# Side-chain swaps in a minibinder against a putative copine

The binder covers a patch of a putative copine where a helical stretch bearing an exposed tryptophan meets several loops. These loops offer prolines, glycines and a mix of polar and charged side chains. The binder is a 68-residue miniprotein that faces the patch with two helices.

Target sequence, possibly one domain of the protein: MGGSSSKQTSPKQSTKSNTSVKTADTRKMIPDNYQTMEELQQGLREAGLESSNLILGIDYTKSNTWTGQRSFGGQCLHTINPQDPTFNPYQKVIDIIGRTLDPFDDDHLIPVYGFGDITTTNKSIFSFLPNDAPCNGFGHVLQRYNEITPSVQMSGPTNFAPLINKTIDIVRKTQAYHILVIIADGQVDNEKATKAAIEQASNYPISIICIGVGDGPFDKMETFDDELGNSKFDNFNFVNFNKVIGPRVENPDIAFAVAALQEVPIQYMCCKKLGYF

Starting binder sequence: SKLTREDVENALEAFESEAKKKFEYIKFVLKEVDGDRAIRIAIVVLNILRESKIELVKIFEKYLKEHQ

Predicted complex (target, then binder):
Amino acid sequence: MGGSSSKQTSPKQSTKSNTSVKTADTRKMIPDNYQTMEELQQGLREAGLESSNLILGIDYTKSNTWTGQRSFGGQCLHTINPQDPTFNPYQKVIDIIGRTLDPFDDDHLIPVYGFGDITTTNKSIFSFLPNDAPCNGFGHVLQRYNEITPSVQMSGPTNFAPLINKTIDIVRKTQAYHILVIIADGQVDNEKATKAAIEQASNYPISIICIGVGDGPFDKMETFDDELGNSKFDNFNFVNFNKVIGPRVENPDIAFAVAALQEVPIQYMCCKKLGYF
Amino acid sequence: SKLTREDVENALEAFESEAKKKFEYIKFVLKEVDGDRAIRIAIVVLNILRESKIELVKIFEKYLKEHQ
Repeated sequence: MGGSSSKQTSPKQSTKSNTSVKTADTRKMIPDNYQTMEELQQGLREAGLESSNLILGIDYTKSNTWTGQRSFGGQCLHTINPQDPTFNPYQKVIDIIGRTLDPFDDDHLIPVYGFGDITTTNKSIFSFLPNDAPCNGFGHVLQRYNEITPSVQMSGPTNFAPLINKTIDIVRKTQAYHILVIIADGQVDNEKATKAAIEQASNYPISIICIGVGDGPFDKMETFDDELGNSKFDNFNFVNFNKVIGPRVENPDIAFAVAALQEVPIQYMCCKKLGYF
Repeated sequence: SKLTREDVENALEAFESEAKKKFEYIKFVLKEVDGDRAIRIAIVVLNILRESKIELVKIFEKYLKEHQ
């Protein structure tokens, strides 16, 4: 287990509704019944989120070509079809998270990195823009994603550590709360390196949200969410995209945004309490 | 330009990683999906693995040819 109730820096929210640190193991840091994006944004504000800065990491490992057999019609998860306005899972996550967090971002500058391609493998990352420049708004992120993705030669192995370390470097320079969103289609190689990077990141005002797209399995990602290890606070959360955004969900975009961001306000407040910003 | 020994070793490491992911995925699908659908998905993924092995062999052979 792990995720919600075993963490020393877990929610110190009002004692009212969220005393449910019970065996049910739910992460209901904000209500989950919002009907509009504006209601969700207001709920995040009321829970204590004042500002945040977004960094994105995009998984370009070769497994993306075959982990959509069940969930994406056998298509590569990075498929971009100019004849079909339907978003692939990566585009959907970028769009939903970008729209939700836009009011909380002071400058709308979003550093975006890819990993796991033939040039980076498990050892480095590449930036979506030259000279390590951030994108200007999530619309620009989507534009750059669409421009570069068809030409990326996907490879592996998978390692989140270089991306997390880059995030630490950025946060060290800015001393502001950041949310790193990692969009990935599954398992990391050598869990040890990723776990160590997550623990190191807990010394900084960084929340890490890993969003699993495609068919799974995601058991190793769930382990990172469940196990605090030596982290200073519970800074890592995993969300299975397809499990949350099913066809029977009334407001799938809102449901996903809640699932992805519901622990962010308490993590933000925990970072303030720890003196990280 | 010529392949280096490092290029070949990186290709092997990537292949090993992807092969492990494919077997884990196949086991997962066989557990979660009933009937013939699970087998059909497994065959697709196994064919992709076969093609990846062929490409890895070509990389090894290209290295040898370039360093004759």

Every structure and effect described here is computed, not measured. Each mutant carries one swap in the binder and is compared with the best design so far.

## Y to N at position 25

Q: Rate Y to N at position 25 as positive, negative, or null for predicted affinity.

A: Strongly negative, most likely. On the binder's first helix, Y25 rests against the target's W66, T67 and D215 and hydrogen-bonds to D215. The mutant cannot be placed reliably on the target. Asparagine can form hydrogen bonds, but probably lacks the reach and broad face this site needs.

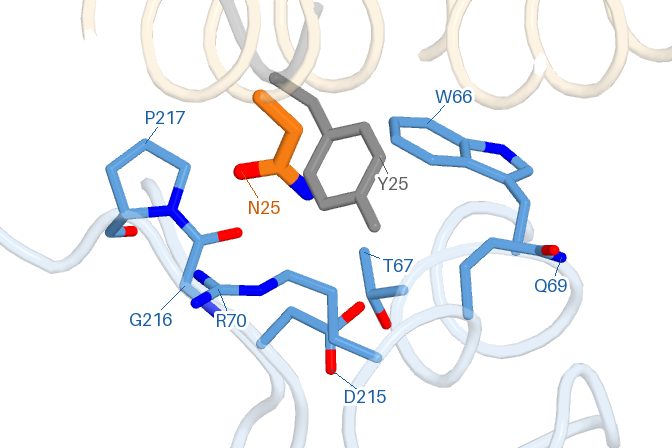
Y (gray) to N (orange) at position 25, overlaid on the earlier pose, with target residues including W66, T67 and D215 in blue. Throughout, dashed lines are the polar contacts of just the one model drawn; only those that persist from model to model count as bonds in the text.

## Y to H at position 25

Q: Would Y to H at position 25 be a gain or a loss for predicted binding?

A: A large loss, again with no dependable pose. Histidine keeps an aromatic ring but is shorter and more polar. Both swaps suggest that it takes tyrosine's length to lie against the target's W66 while reaching its D215. Y25 stays.

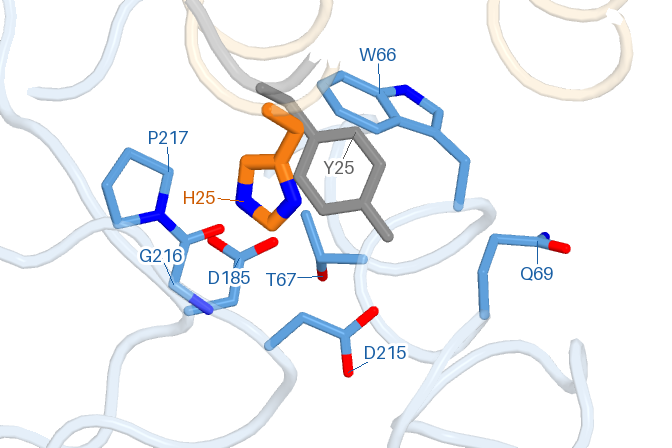
Y to H at position 25, overlaid on the earlier pose near the target's W66, T67 and D215.

## K to A at position 21

Q: Does K to A at position 21 reduce the binder's predicted affinity?

A: Yes, sharply. One helical turn from Y25, the binder's K21 lies against the target's W66 and hydrogen-bonds to its T158. The alanine mutant has no trustworthy placement, plausibly because a methyl group can neither reach as far nor donate a hydrogen bond.

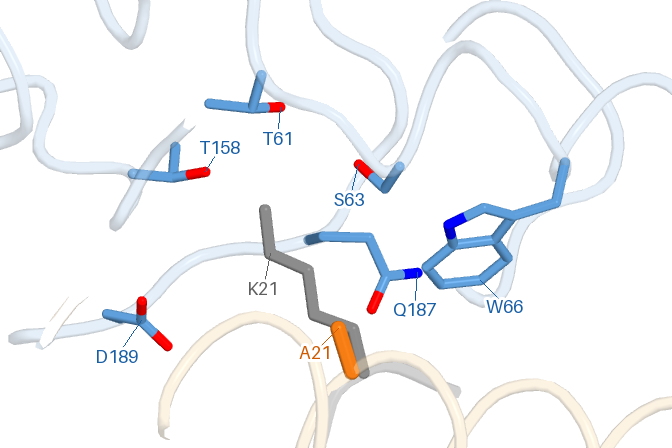
K to A at position 21, with the target's T61, S63, W66 and T158.

## S to Y at position 17

Q: Estimate whether S to Y at position 17 improves, impairs, or maintains binding.

A: It is predicted to impair binding severely. S17, on the first helix, sits against the target's P157 and hydrogen-bonds to its D189. With tyrosine, the binding mode becomes uncertain. The hydroxyl survives, but at the end of a ring that is probably too bulky for this close approach.

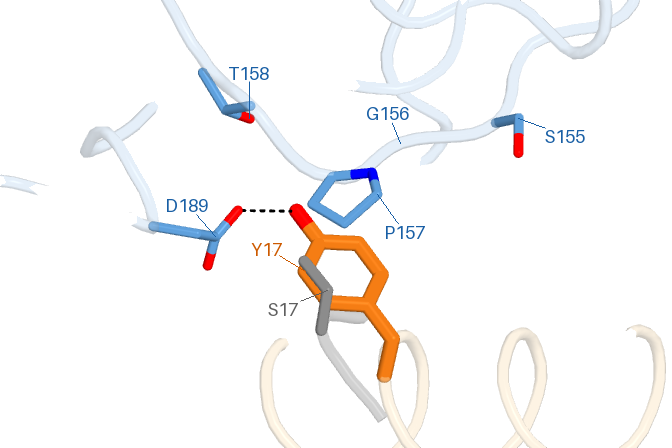
S to Y at position 17, with the target's P157, T158 and D189.

## A to H at position 14

Q: How does A to H at position 14 rate for predicted affinity: positive, negative, or null?

A: Very negative, most likely. The binder's A14 only grazes the target's S155, G156 and P157, and the mutant yields no credible pose. Light contact need not mean spare room: histidine may hold the first helix away from this loop.

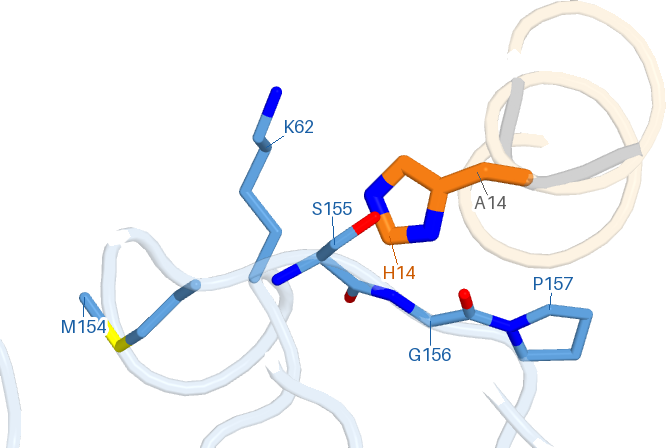
A to H at position 14, overlaid on the earlier pose beside the target's S155, G156 and P157.

## N to K at position 10

Q: Would N to K at position 10 be a gain or a loss in modelled binding?

A: A heavy loss. N10, early in the first helix, hydrogen-bonds to the target's K123. Lysine brings a positive charge toward another, so repulsion is a plausible cause, though the mutant's pose is too uncertain to show it. The starting binder remains the best design so far.

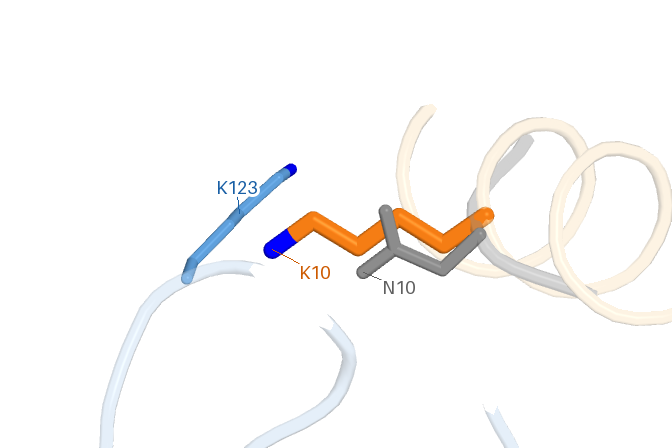
N to K at position 10, overlaid on the earlier pose near the target's K123.

## F to M at position 28

Q: Does F to M at position 28 reduce predicted affinity for the target?

A: No, it raises it. Late in the first helix, F28 lies on the target's G216 and P217. Methionine keeps these contacts and also touches the target's D215, while the binder's E32 gains a salt bridge to the target's R70. A flexible nonpolar chain may follow this loop better than a rigid ring. M28 is carried forward.

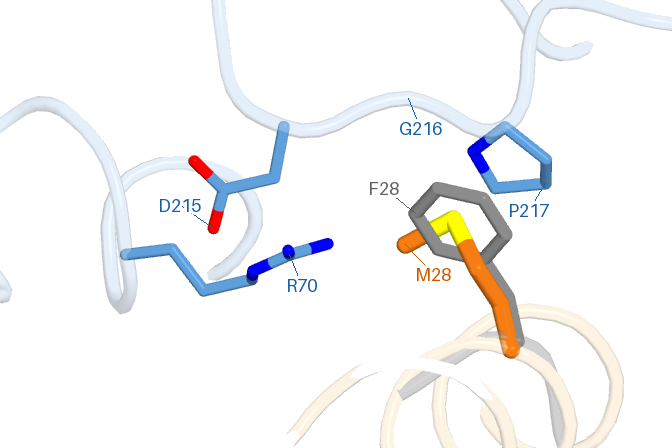
F to M at position 28, with the target's R70, D215, G216 and P217.

## K to A at position 22

Q: Estimate whether K to A at position 22 improves, impairs, or maintains binding.

A: It is predicted to improve binding greatly. Both the old lysine and the new alanine touch the target's W66, but the surroundings shift. The binder's A14 and E18 settle against the target's S155, and E18 gains a hydrogen bond to the backbone of the target's K62.

Meanwhile, the binder's E18 and K21 stop leaning on the target's S63 and W66, respectively, and the binder's K20 no longer sits near the target's like-charged K220. Removing a long, charged side chain probably lets the first helix seat better. The best design so far now carries A22 and M28.

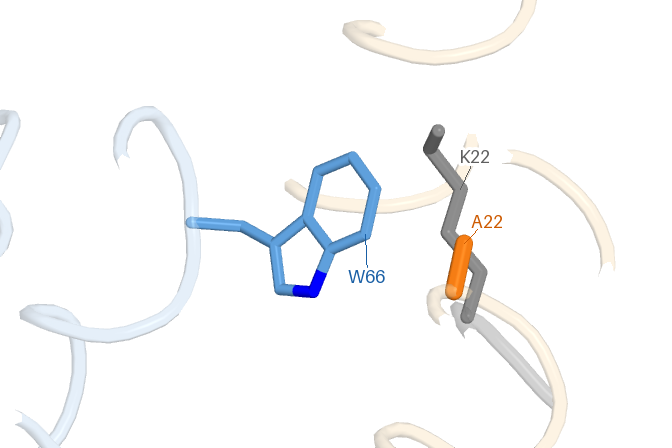
K to A at position 22, beside the target's W66.

## I to F at position 59

Q: Rate I to F at position 59 as positive, negative, or null for predicted affinity.

A: Null, most likely. On the second helix, I59 just brushes the target's I118, and phenylalanine finds no consistent partner. The hydrogen bond from the binder's N10 to the target's K123 also disappears, at no evident cost. Position 59 seems too peripheral for extra bulk to help, and I59 stays.

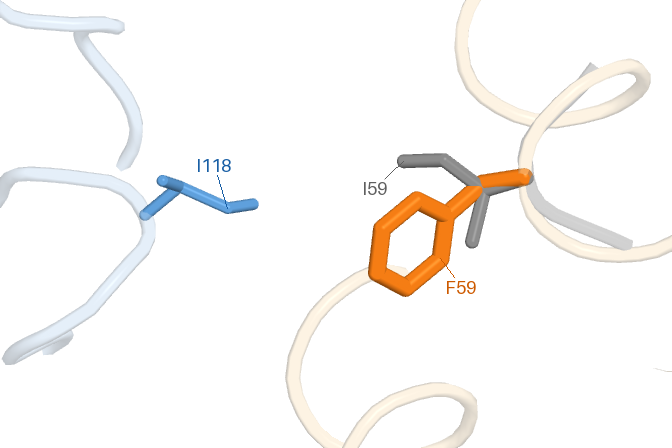
I to F at position 59, with the target's I118.

## I to H at position 48

Q: Would I to H at position 48 be a gain or a loss for predicted binding?

A: Neither one. Histidine meets the target's T65 and W66 from the second helix, just as isoleucine does. The binder's E13 also comes near the target's like-charged D189, without apparent penalty. This site seems to tolerate some polarity, but the swap is not kept.

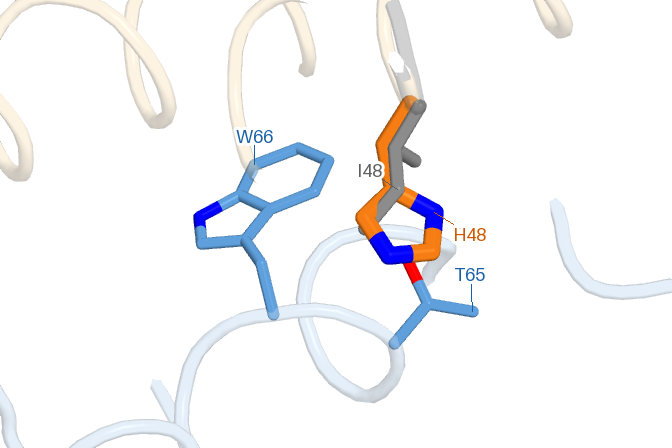
I to H at position 48, with the target's T65 and W66.

## A to S at position 22

Q: Does A to S at position 22 reduce the binder's predicted affinity?

A: No, it leaves it about as is. Serine touches the target's W66 as alanine does. Since both fare better than lysine, small size or lack of charge appears to matter more than being strictly nonpolar. A22 is retained.

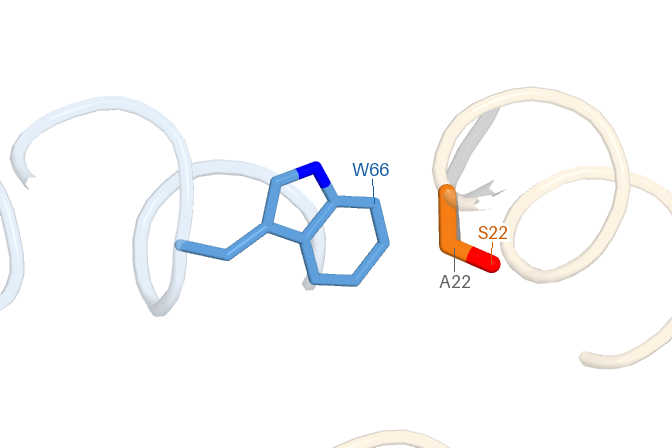
A to S at position 22, beside the target's W66.

## I to L at position 48

Q: Estimate whether I to L at position 48 improves, impairs, or maintains binding.

A: It likely maintains predicted binding. Leucine preserves isoleucine's contacts with the target's T65 and W66. Together with the histidine mutant, this suggests that the site accepts medium-sized side chains of several shapes. I48 stays.

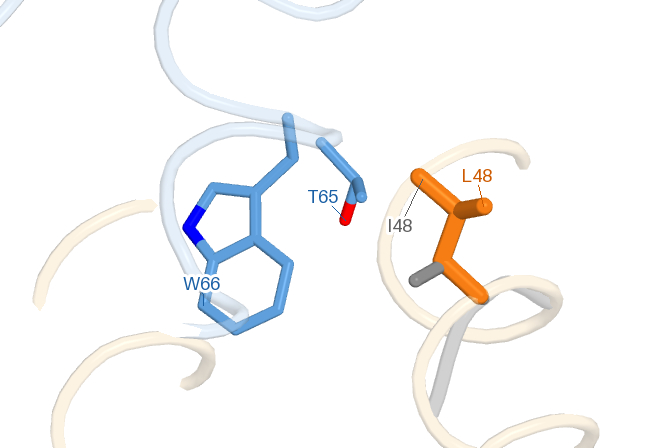
I to L at position 48, with the target's T65 and W66.

## S to E at position 52

Q: Is S to E at position 52 positive, negative, or null for predicted affinity?

A: Null, most likely. S52, on the second helix, scarcely reaches the target's K62, whereas glutamate lies against it and forms a salt bridge. However, the binder's E55 loses its own bridge to that lysine. One pairing apparently replaces the other, and the swap is set aside.

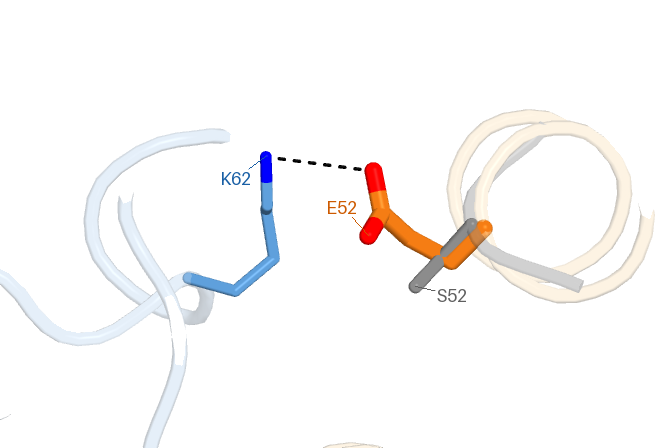
S to E at position 52, with the target's K62.

## E to R at position 13

Q: Would E to R at position 13 be a gain or a loss in modelled binding?

A: Neither one. On the first helix, E13 hydrogen-bonds to the target's N122 and rests on its P157. Arginine gives up both contacts and sits near the target's positive K123. A new salt bridge from the binder's E6 to K123 may compensate, or the lost contacts may matter little. E13 remains.

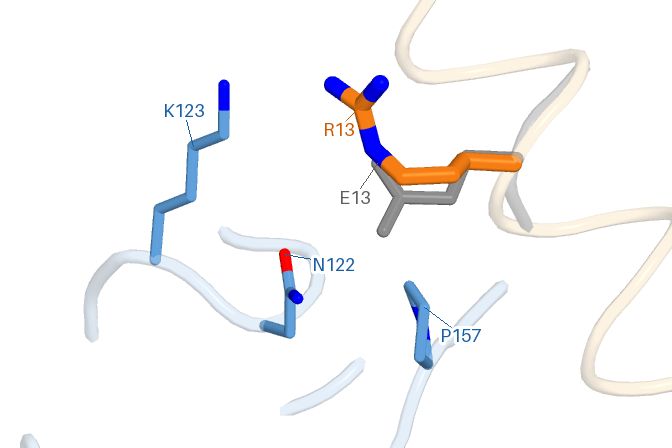
E to R at position 13, with the target's N122, K123 and P157.

## N to D at position 10

Q: Does N to D at position 10 reduce predicted affinity for the target?

A: No, it stays about the same. Aspartate turns the hydrogen bond with the target's K123 into a salt bridge, and the binder's E6 pairs with K123 too. Exposed charge pairs often add little because water competes for them. The position seems to accept neutral or acidic residues, and N10 is kept.

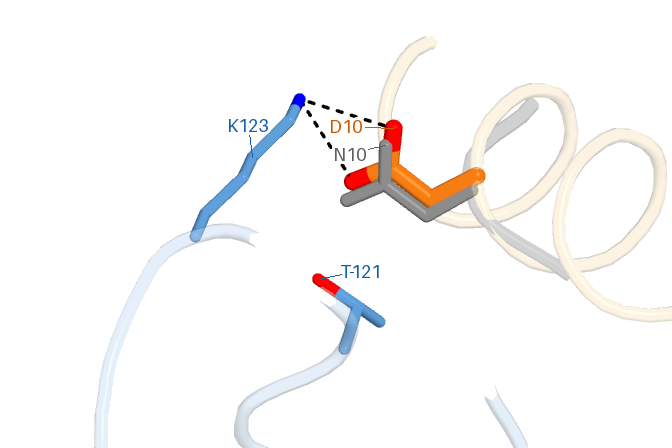
N to D at position 10, with the target's T121 and K123.

## The resulting design

The best design overall combines F to M at position 28 with K to A at position 22. It has a confidently modelled interface and is predicted to bind far better than the starting binder.

Final binder sequence: SKLTREDVENALEAFESEAKKAFEYIKMVLKEVDGDRAIRIAIVVLNILRESKIELVKIFEKYLKEHQ

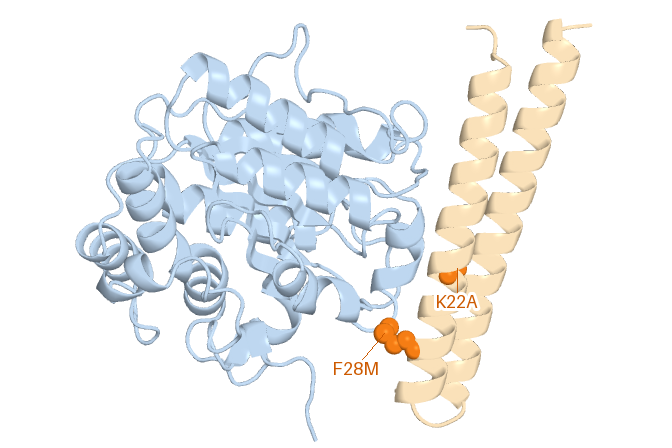
The whole final complex, with the target pale blue, the binder pale orange and the swapped side chains at positions 22 and 28 as orange spheres.

## What this target wants from a binder

The predictions favor an interface carried by the binder's first helix. They call for tyrosine at position 25, spanning the target's W66 and D215, and lysine at 21, which in the final design hydrogen-bonds to the target's T61, S63 and T158. Small residues suit binder positions 14 and 17, along the target's S155 to P157 loop, and position 22, against its W66. At 28, methionine is preferred to phenylalanine over the target's G216 and P217.

Binder positions 13, 48, 52 and 59 tolerate the swaps tried, and added salt bridges at 10 or 52 bring no clear predicted gain. The choices to avoid are shorter side chains at 21 or 25, bulky rings at 14 or 17, and lysine at 10 or 22.